# Fitting a minibinder to a Kribbella ABM domain

How can a binder cover an oily patch that is bordered by acidic side chains? Hydrocarbon surfaces favor close packing, while carboxylates need water or a polar partner. An ABM domain-containing protein from Kribbella poses this problem for a 78-residue minibinder.

Target sequence: MGILVRAEFVVRDGVEQEFAAAVRALLGRVAEEAGTLRYDWFRGPGYVVALEEYADSAAVLAHQEHVGDVLAQVFELAELTVLQVHGEVSPELRELLDSMPMAEVFPPLG

Starting binder: NEEEIAEALRIIIDILEKLLKIKKNGMDNPSDIRQFDALMFVLIISIRRLRRLLKKEEKDDGDDDEEEEEEEEEEEEQ

The predicted pose of the binder on its target:
Amino acid sequence: MGILVRAEFVVRDGVEQEFAAAVRALLGRVAEEAGTLRYDWFRGPGYVVALEEYADSAAVLAHQEHVGDVLAQVFELAELTVLQVHGEVSPELRELLDSMPMAEVFPPLG
Amino acid sequence: NEEEIAEALRIIIDILEKLLKIKKNGMDNPSDIRQFDALMFVLIISIRRLRRLLKKEEKDDGDDDEEEEEEEEEEEEQ
Repeated sequence: MGILVRAEFVVRDGVEQEFAAAVRALLGRVAEEAGTLRYDWFRGPGYVVALEEYADSAAVLAHQEHVGDVLAQVFELAELTVLQVHGEVSPELRELLDSMPMAEVFPPLG
Repeated sequence: NEEEIAEALRIIIDILEKLLKIKKNGMDNPSDIRQFDALMFVLIISIRRLRRLLKKEEKDDGDDDEEEEEEEEEEEEQ
């Protein structure tokens, strides 16, 4: 099993259309990424959920580099409140996640 | 190439402007702090990309004094 990510965003008032456009841009970008296996967005009660799957930590990093410009827009349009990363996270990815207080890493059970 | 480096720089500058705006407004509430931290993450990723692009161009210039690739070229997380 690769890396599974669950993120929650609270979209700022009045920018729902801009946020939706940024998500569409992300979806277009991830279609080009061989290591991004799933990238799905869902509506929650007062927030939005992203469920993501990557082949490995390198694929996570490659995605983040590839879409960094759009991610900056997303973070301006919405507050990232939850970031849950599941799997065997490389030291490099772990170091980056440690810089984010909302990030939580869940290693494999066995 | 130089076009990729210029684009990487434009992205970094845009992120820095966003960070400065949040700092100027005061970081008194958890929402502003979370936004700042999220943008800092994107900045770090963008700087890592820029470093990788610059290292590639340095290598292409034929500077063979660098035996190690700077595997820790992500001196990262600055």

On the target, L71, F75, L96 and M100 offer nonpolar surface, and E65, D69, E76, E79 and E92 supply negative charge. The binder lays its second helix across this site, with its first helix alongside.

Every structure and binding effect described here is computed, not measured. Each candidate makes one or two swaps in the template, the best design so far, and is compared with it.

## E74R

Following E74R, predicted binding to the target is essentially unaltered. The binder's loop residue E74 lies near the like-charged target E92. Arginine removes that pairing but finds no lasting partner as the pose shifts, so the template stays.

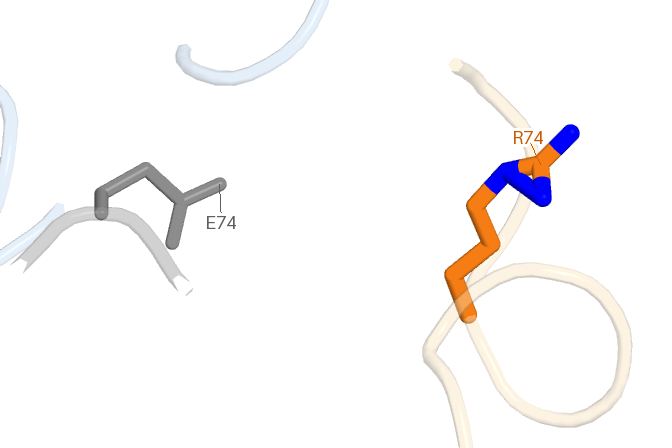
E74R, with the old binder overlaid on the new pose and no target residue in range; close-ups show old side chains gray, new ones orange and target residues blue. Here and below, any dashes link polar atoms that lie close in one sampled model; a bond that most other predictions lack is treated as absent in the text.

## I45S

In comparison to the template, the binder carrying I45S shows a loss of predicted affinity. On helix 2, I45 rests against target Q64 and E65. Serine is probably too small and polar to cover their hydrocarbon stems, though the candidate has no reliable pose to confirm this.

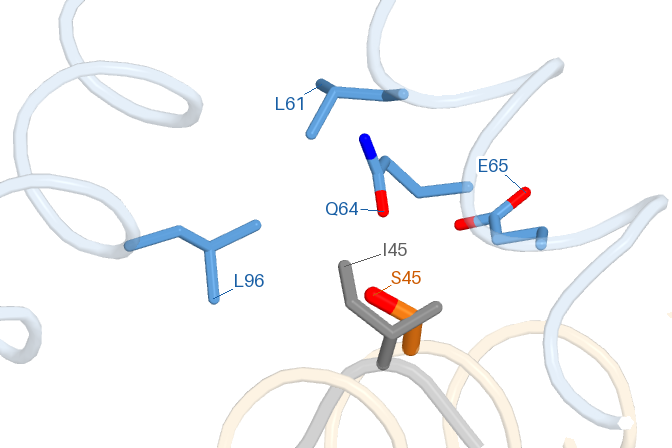
I45S beside target L61, Q64, E65 and L96.

## K18F/A38M

In silico, the K18F/A38M variant's affinity declines sharply relative to the template. Binder K18, on helix 1, forms a salt bridge with target E76, and A38, on helix 2, sits against target F75. Phenylalanine cannot keep the bridge and methionine may crowd F75, but the pose is uncertain and neither swap can be singled out.

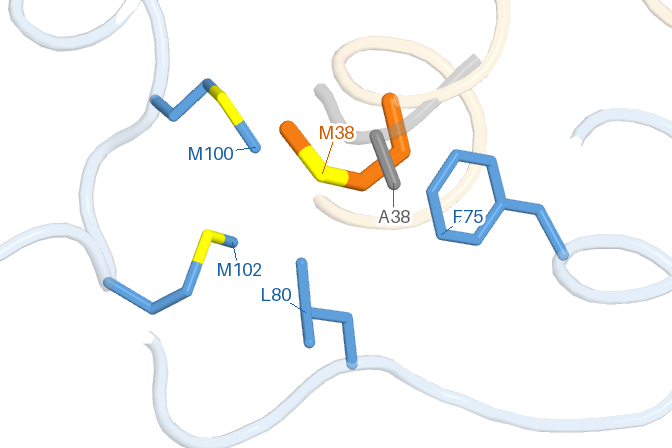
A38M with target F75, L80, M100 and M102.

## D37Y/E77L

There is reason to expect that D37Y/E77L makes binding stronger. In helix 2, D37 only grazes target P101, whereas tyrosine settles against it, as aromatic rings often do with proline. In the binder's loop, E77L removes a like charge near target E95 without adding a stable contact. The pose shifts, and either swap could be responsible. Both enter the template.

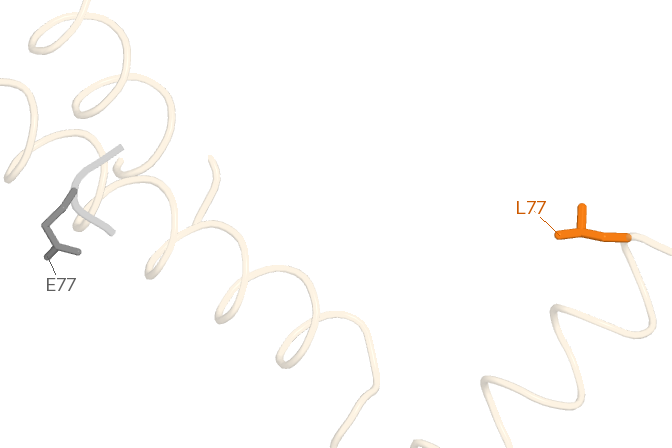
E77L, with the old binder overlaid on the new pose and no target residue near enough to draw.

## K18L

The K18L variant's predicted affinity is lower than the template's. Leucine gives up the salt bridge to target E76 and makes no persistent contact. The pose moves, binder I11 and I15 lose their target contacts, and binder D14 approaches the like-charged E76. Lysine seems to help hold helix 1 in place.

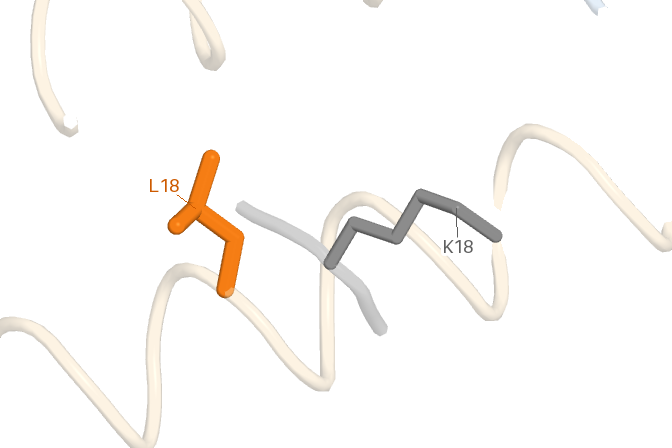
K18L, with the old binder superimposed on the new pose and no target residue in range.

## V42L

Following V42L, modelled binding is enhanced. In the middle of helix 2, valine touches target G68 and F75, while the longer leucine reaches L71, A72 and F75. Binder F41 also gains target L93, and binder I45 gains L61 and L96. One extra carbon appears to fill the nonpolar patch better, and L42 joins the template.

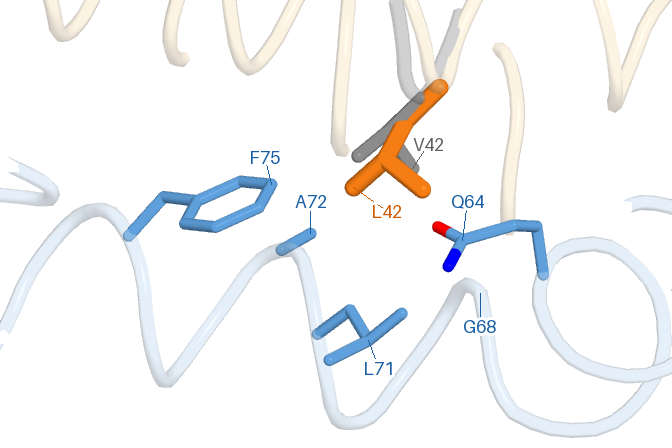
V42L among target Q64, G68, L71, A72 and F75.

## Q35M/L39V

Compared with the template, the binder carrying Q35M/L39V shows a large loss of computed affinity. On helix 2, Q35 hydrogen-bonds to target R12 and the backbone of F75. Methionine trades those bonds for packing against F75, E79 and L80. The shorter V39 keeps target F75 but loses A72, and the shifted pose breaks binder K18's salt bridge. The added packing apparently cannot repay these combined losses.

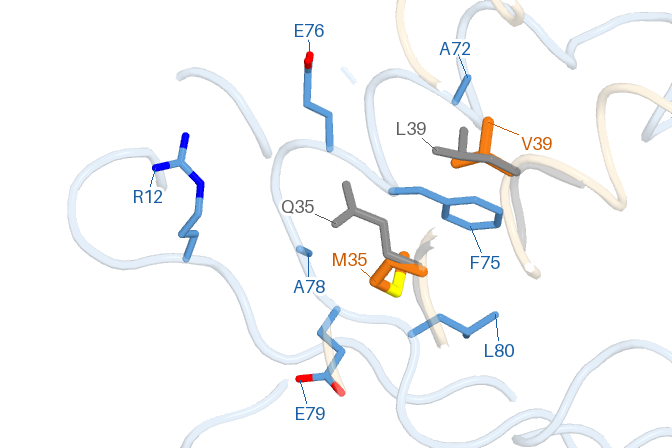
Q35M and L39V near target R12, A72, F75, E76, E79 and L80.

## D14Q/K18D

In silico, the D14Q/K18D variant's affinity falls far below the template's. On helix 1, D14 scarcely reaches target A72, while glutamine hydrogen-bonds to target E76. However, D18 faces that same glutamate with a negative charge. Replacing a salt bridge with repulsion is the likely cost, although the swaps are not tested separately.

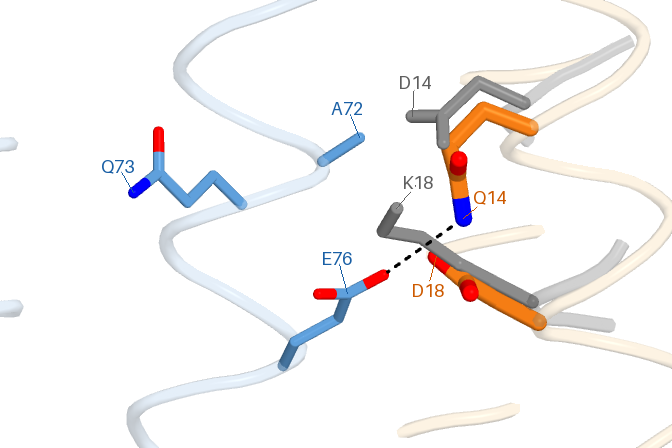
D14Q and K18D facing target A72, Q73 and E76.

## R34Y/I45L

R34Y/I45L is expected to make binding much weaker. Tyrosine spreads over target E79, T81, P101 and M102 but forfeits the salt bridge from binder R34 to E79. Farther along helix 2, L45 loses isoleucine's contact with target E65, and F41 loses target L93. Broader contact may be a poor substitute for a charge pair, though the leucine could also be at fault.

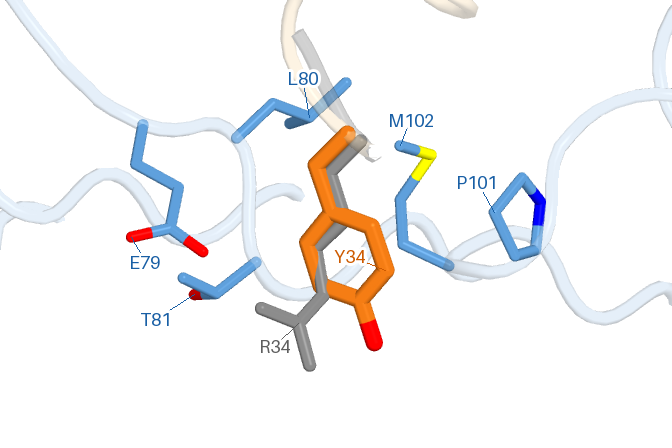
R34Y against target E79, L80, T81, P101 and M102.

## I44P

The I44P variant's computed affinity is far lower than the template's. Proline still touches target L96, as isoleucine does, but the pose shifts and binder R48 no longer nestles against target E92. Proline lacks the backbone NH needed for a helical hydrogen bond, so it probably distorts helix 2.

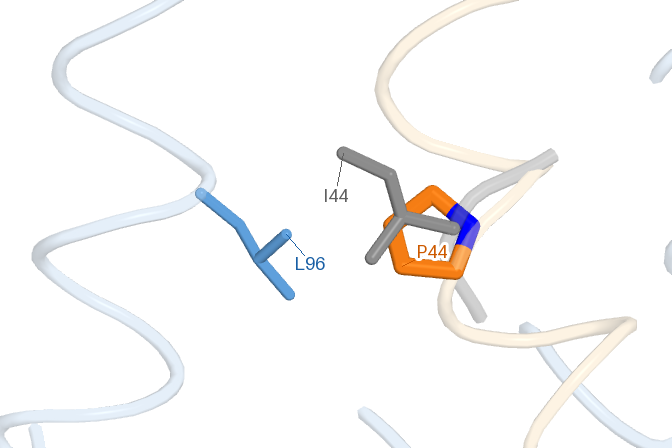
I44P next to target L96.

## D14E/Y37S

Following D14E/Y37S, predicted binding is about the same, and the template stays. Binder position 14 remains peripheral, brushing target D69 instead of A72. S37 meets target M100 in place of tyrosine's P101 contact. Unless the swaps offset each other, the aromatic ring is dispensable.

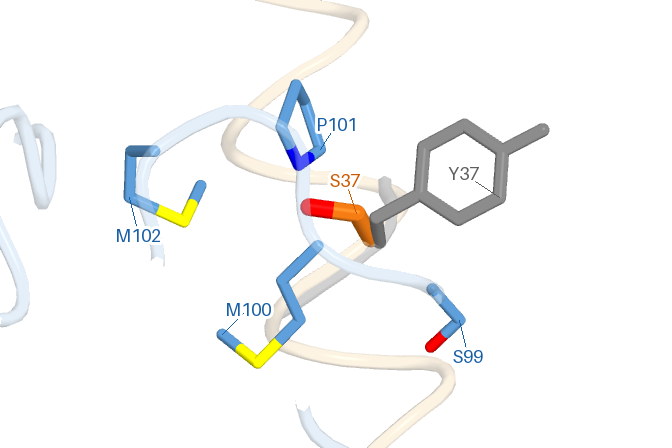
Y37S beside target S99, M100, P101 and M102.

## L42Y

In comparison to the template, the binder carrying L42Y shows a steep loss of predicted affinity. Leucine fits against target L71, A72 and F75, but tyrosine yields no dependable pose. A space that favors leucine over valine may still be too tight for a rigid ring with a polar hydroxyl.

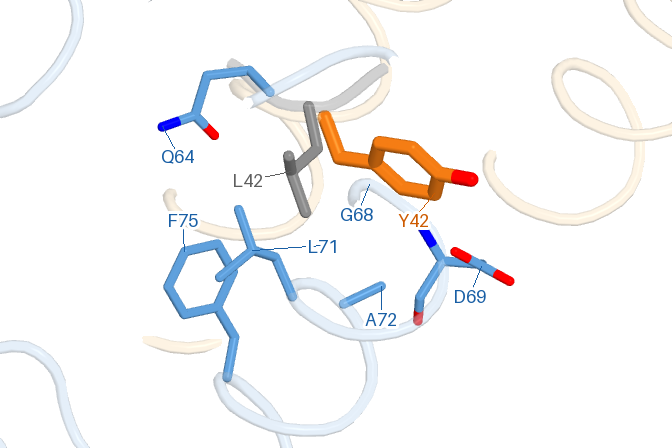
L42Y amid target Q64, G68, D69, L71, A72 and F75.

## Y37F/Q78K

In silico, the Y37F/Q78K variant's affinity is on par with the template, which is retained. Phenylalanine keeps the contact with target P101, suggesting that tyrosine's hydroxyl adds little. At the binder's C-terminus, neither glutamine nor lysine engages the target consistently.

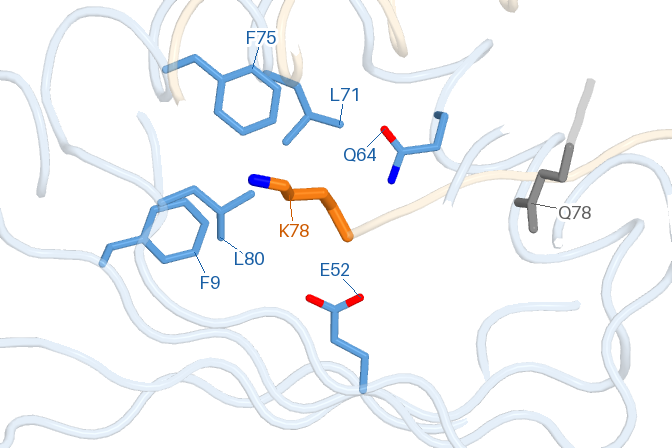
Q78K, with the old binder overlaid on the new pose and target F9, E52, Q64, L71, F75 and L80 drawn.

## R48K

There is reason to expect that R48K makes binding neither stronger nor weaker. On helix 2, lysine loses arginine's packing against target E92 but preserves the salt bridge. Positive charge seems to matter more than shape here. The template keeps arginine.

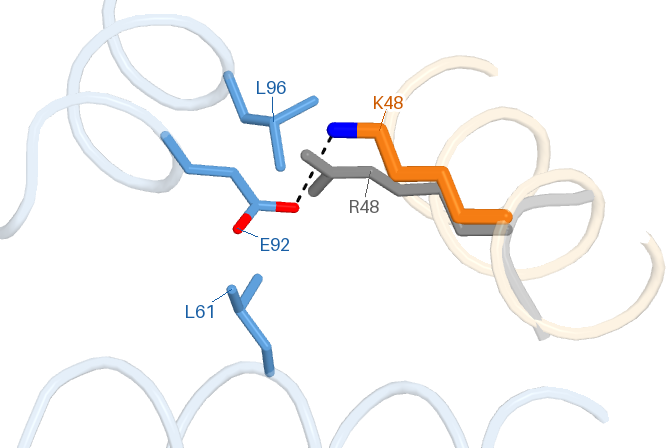
R48K near target L61, E92 and L96.

## I11T/I45V

The I11T/I45V variant's predicted affinity is higher than the template's. On helix 1, T11 keeps the contact with target D69 and offers it a more polar neighbor. V45 retains target Q64 and E65 but releases L61 and L96. Binder R48 now reaches L61 and forms a salt bridge with E65. Valine may make room for that arginine while keeping the nonpolar bulk that serine lacks. Credit cannot be divided between the swaps, and both enter the template.

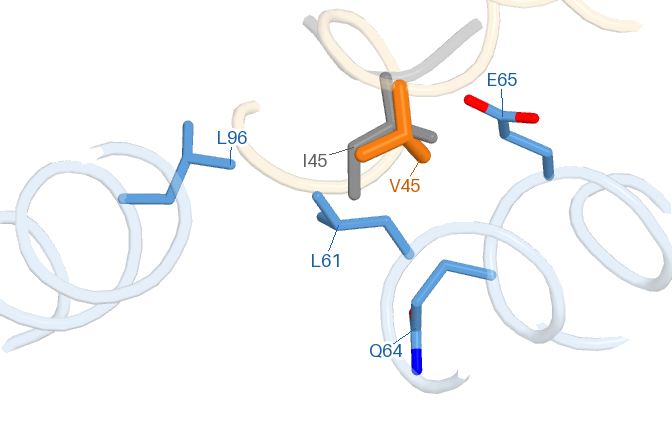
I45V with target L61, Q64, E65 and L96.

## K18A

Following K18A, computed binding is reduced. Alanine still touches target E76, but the salt bridge and the contact with target A72 are gone, and the pose shifts. Both small and large nonpolar replacements fall short at this position, which points to the value of lysine's charge.

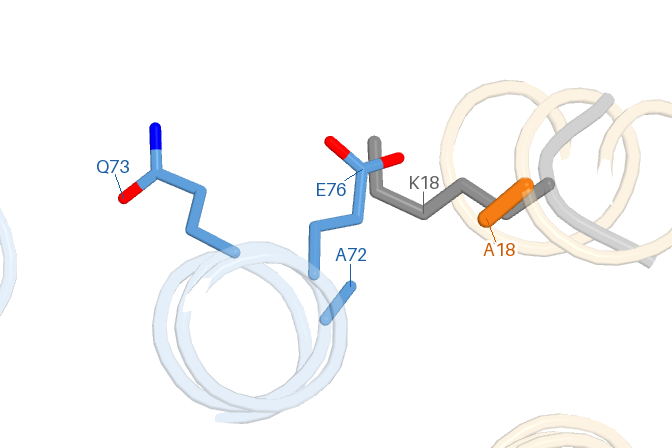
K18A opposite target A72, Q73 and E76.

## What this target wants from a binder

The best design carries I11T/D37Y/V42L/I45V/E77L. It is predicted to bind far better than the starting binder, and its interface is modelled with confidence.

Final binder: NEEEIAEALRTIIDILEKLLKIKKNGMDNPSDIRQFYALMFLLIVSIRRLRRLLKKEEKDDGDDDEEEEEEEEEEELQ

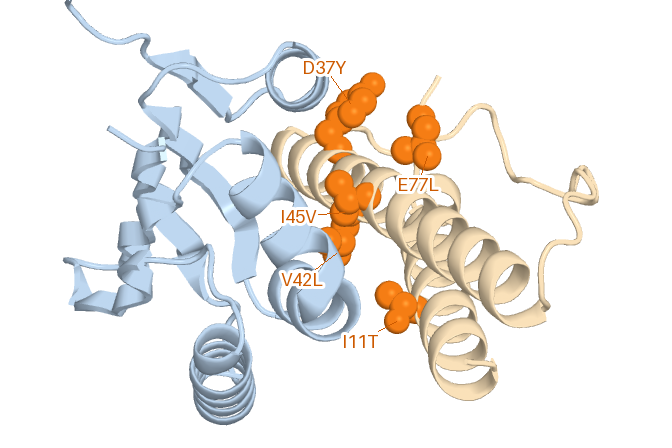
The final complex, with the target pale blue, the binder pale orange and side chains that differ from the start as orange spheres.

The predictions favor an unbroken helix 2 with closely fitted nonpolar side chains. Binder A38, L39 and L42 cover target F75, while F41 and I44 meet target L96. Position 42 does best with leucine among the residues tried. Position 45 suits a branched hydrophobe, either isoleucine or, alongside T11, valine.

Around this core, the predictions favor polar partners for the target's charged rim. Binder K18 pairs with target E76, R34 with E79, R48 with E65 and E92, and R52 with E65, while Q35 hydrogen-bonds to the backbone of target F75. The evidence for keeping a positive charge is clearest at position 18, and position 48 accepts lysine as well as arginine. Binder position 37 and the acidic tail appear more tolerant.

The changes to avoid, according to these predictions, are removing or reversing the charge at 18, proline at 44, serine at 45 and tyrosine at 42. Trading the polar contacts at 34 or 35 for extra packing also looks risky, though that evidence comes only from paired swaps.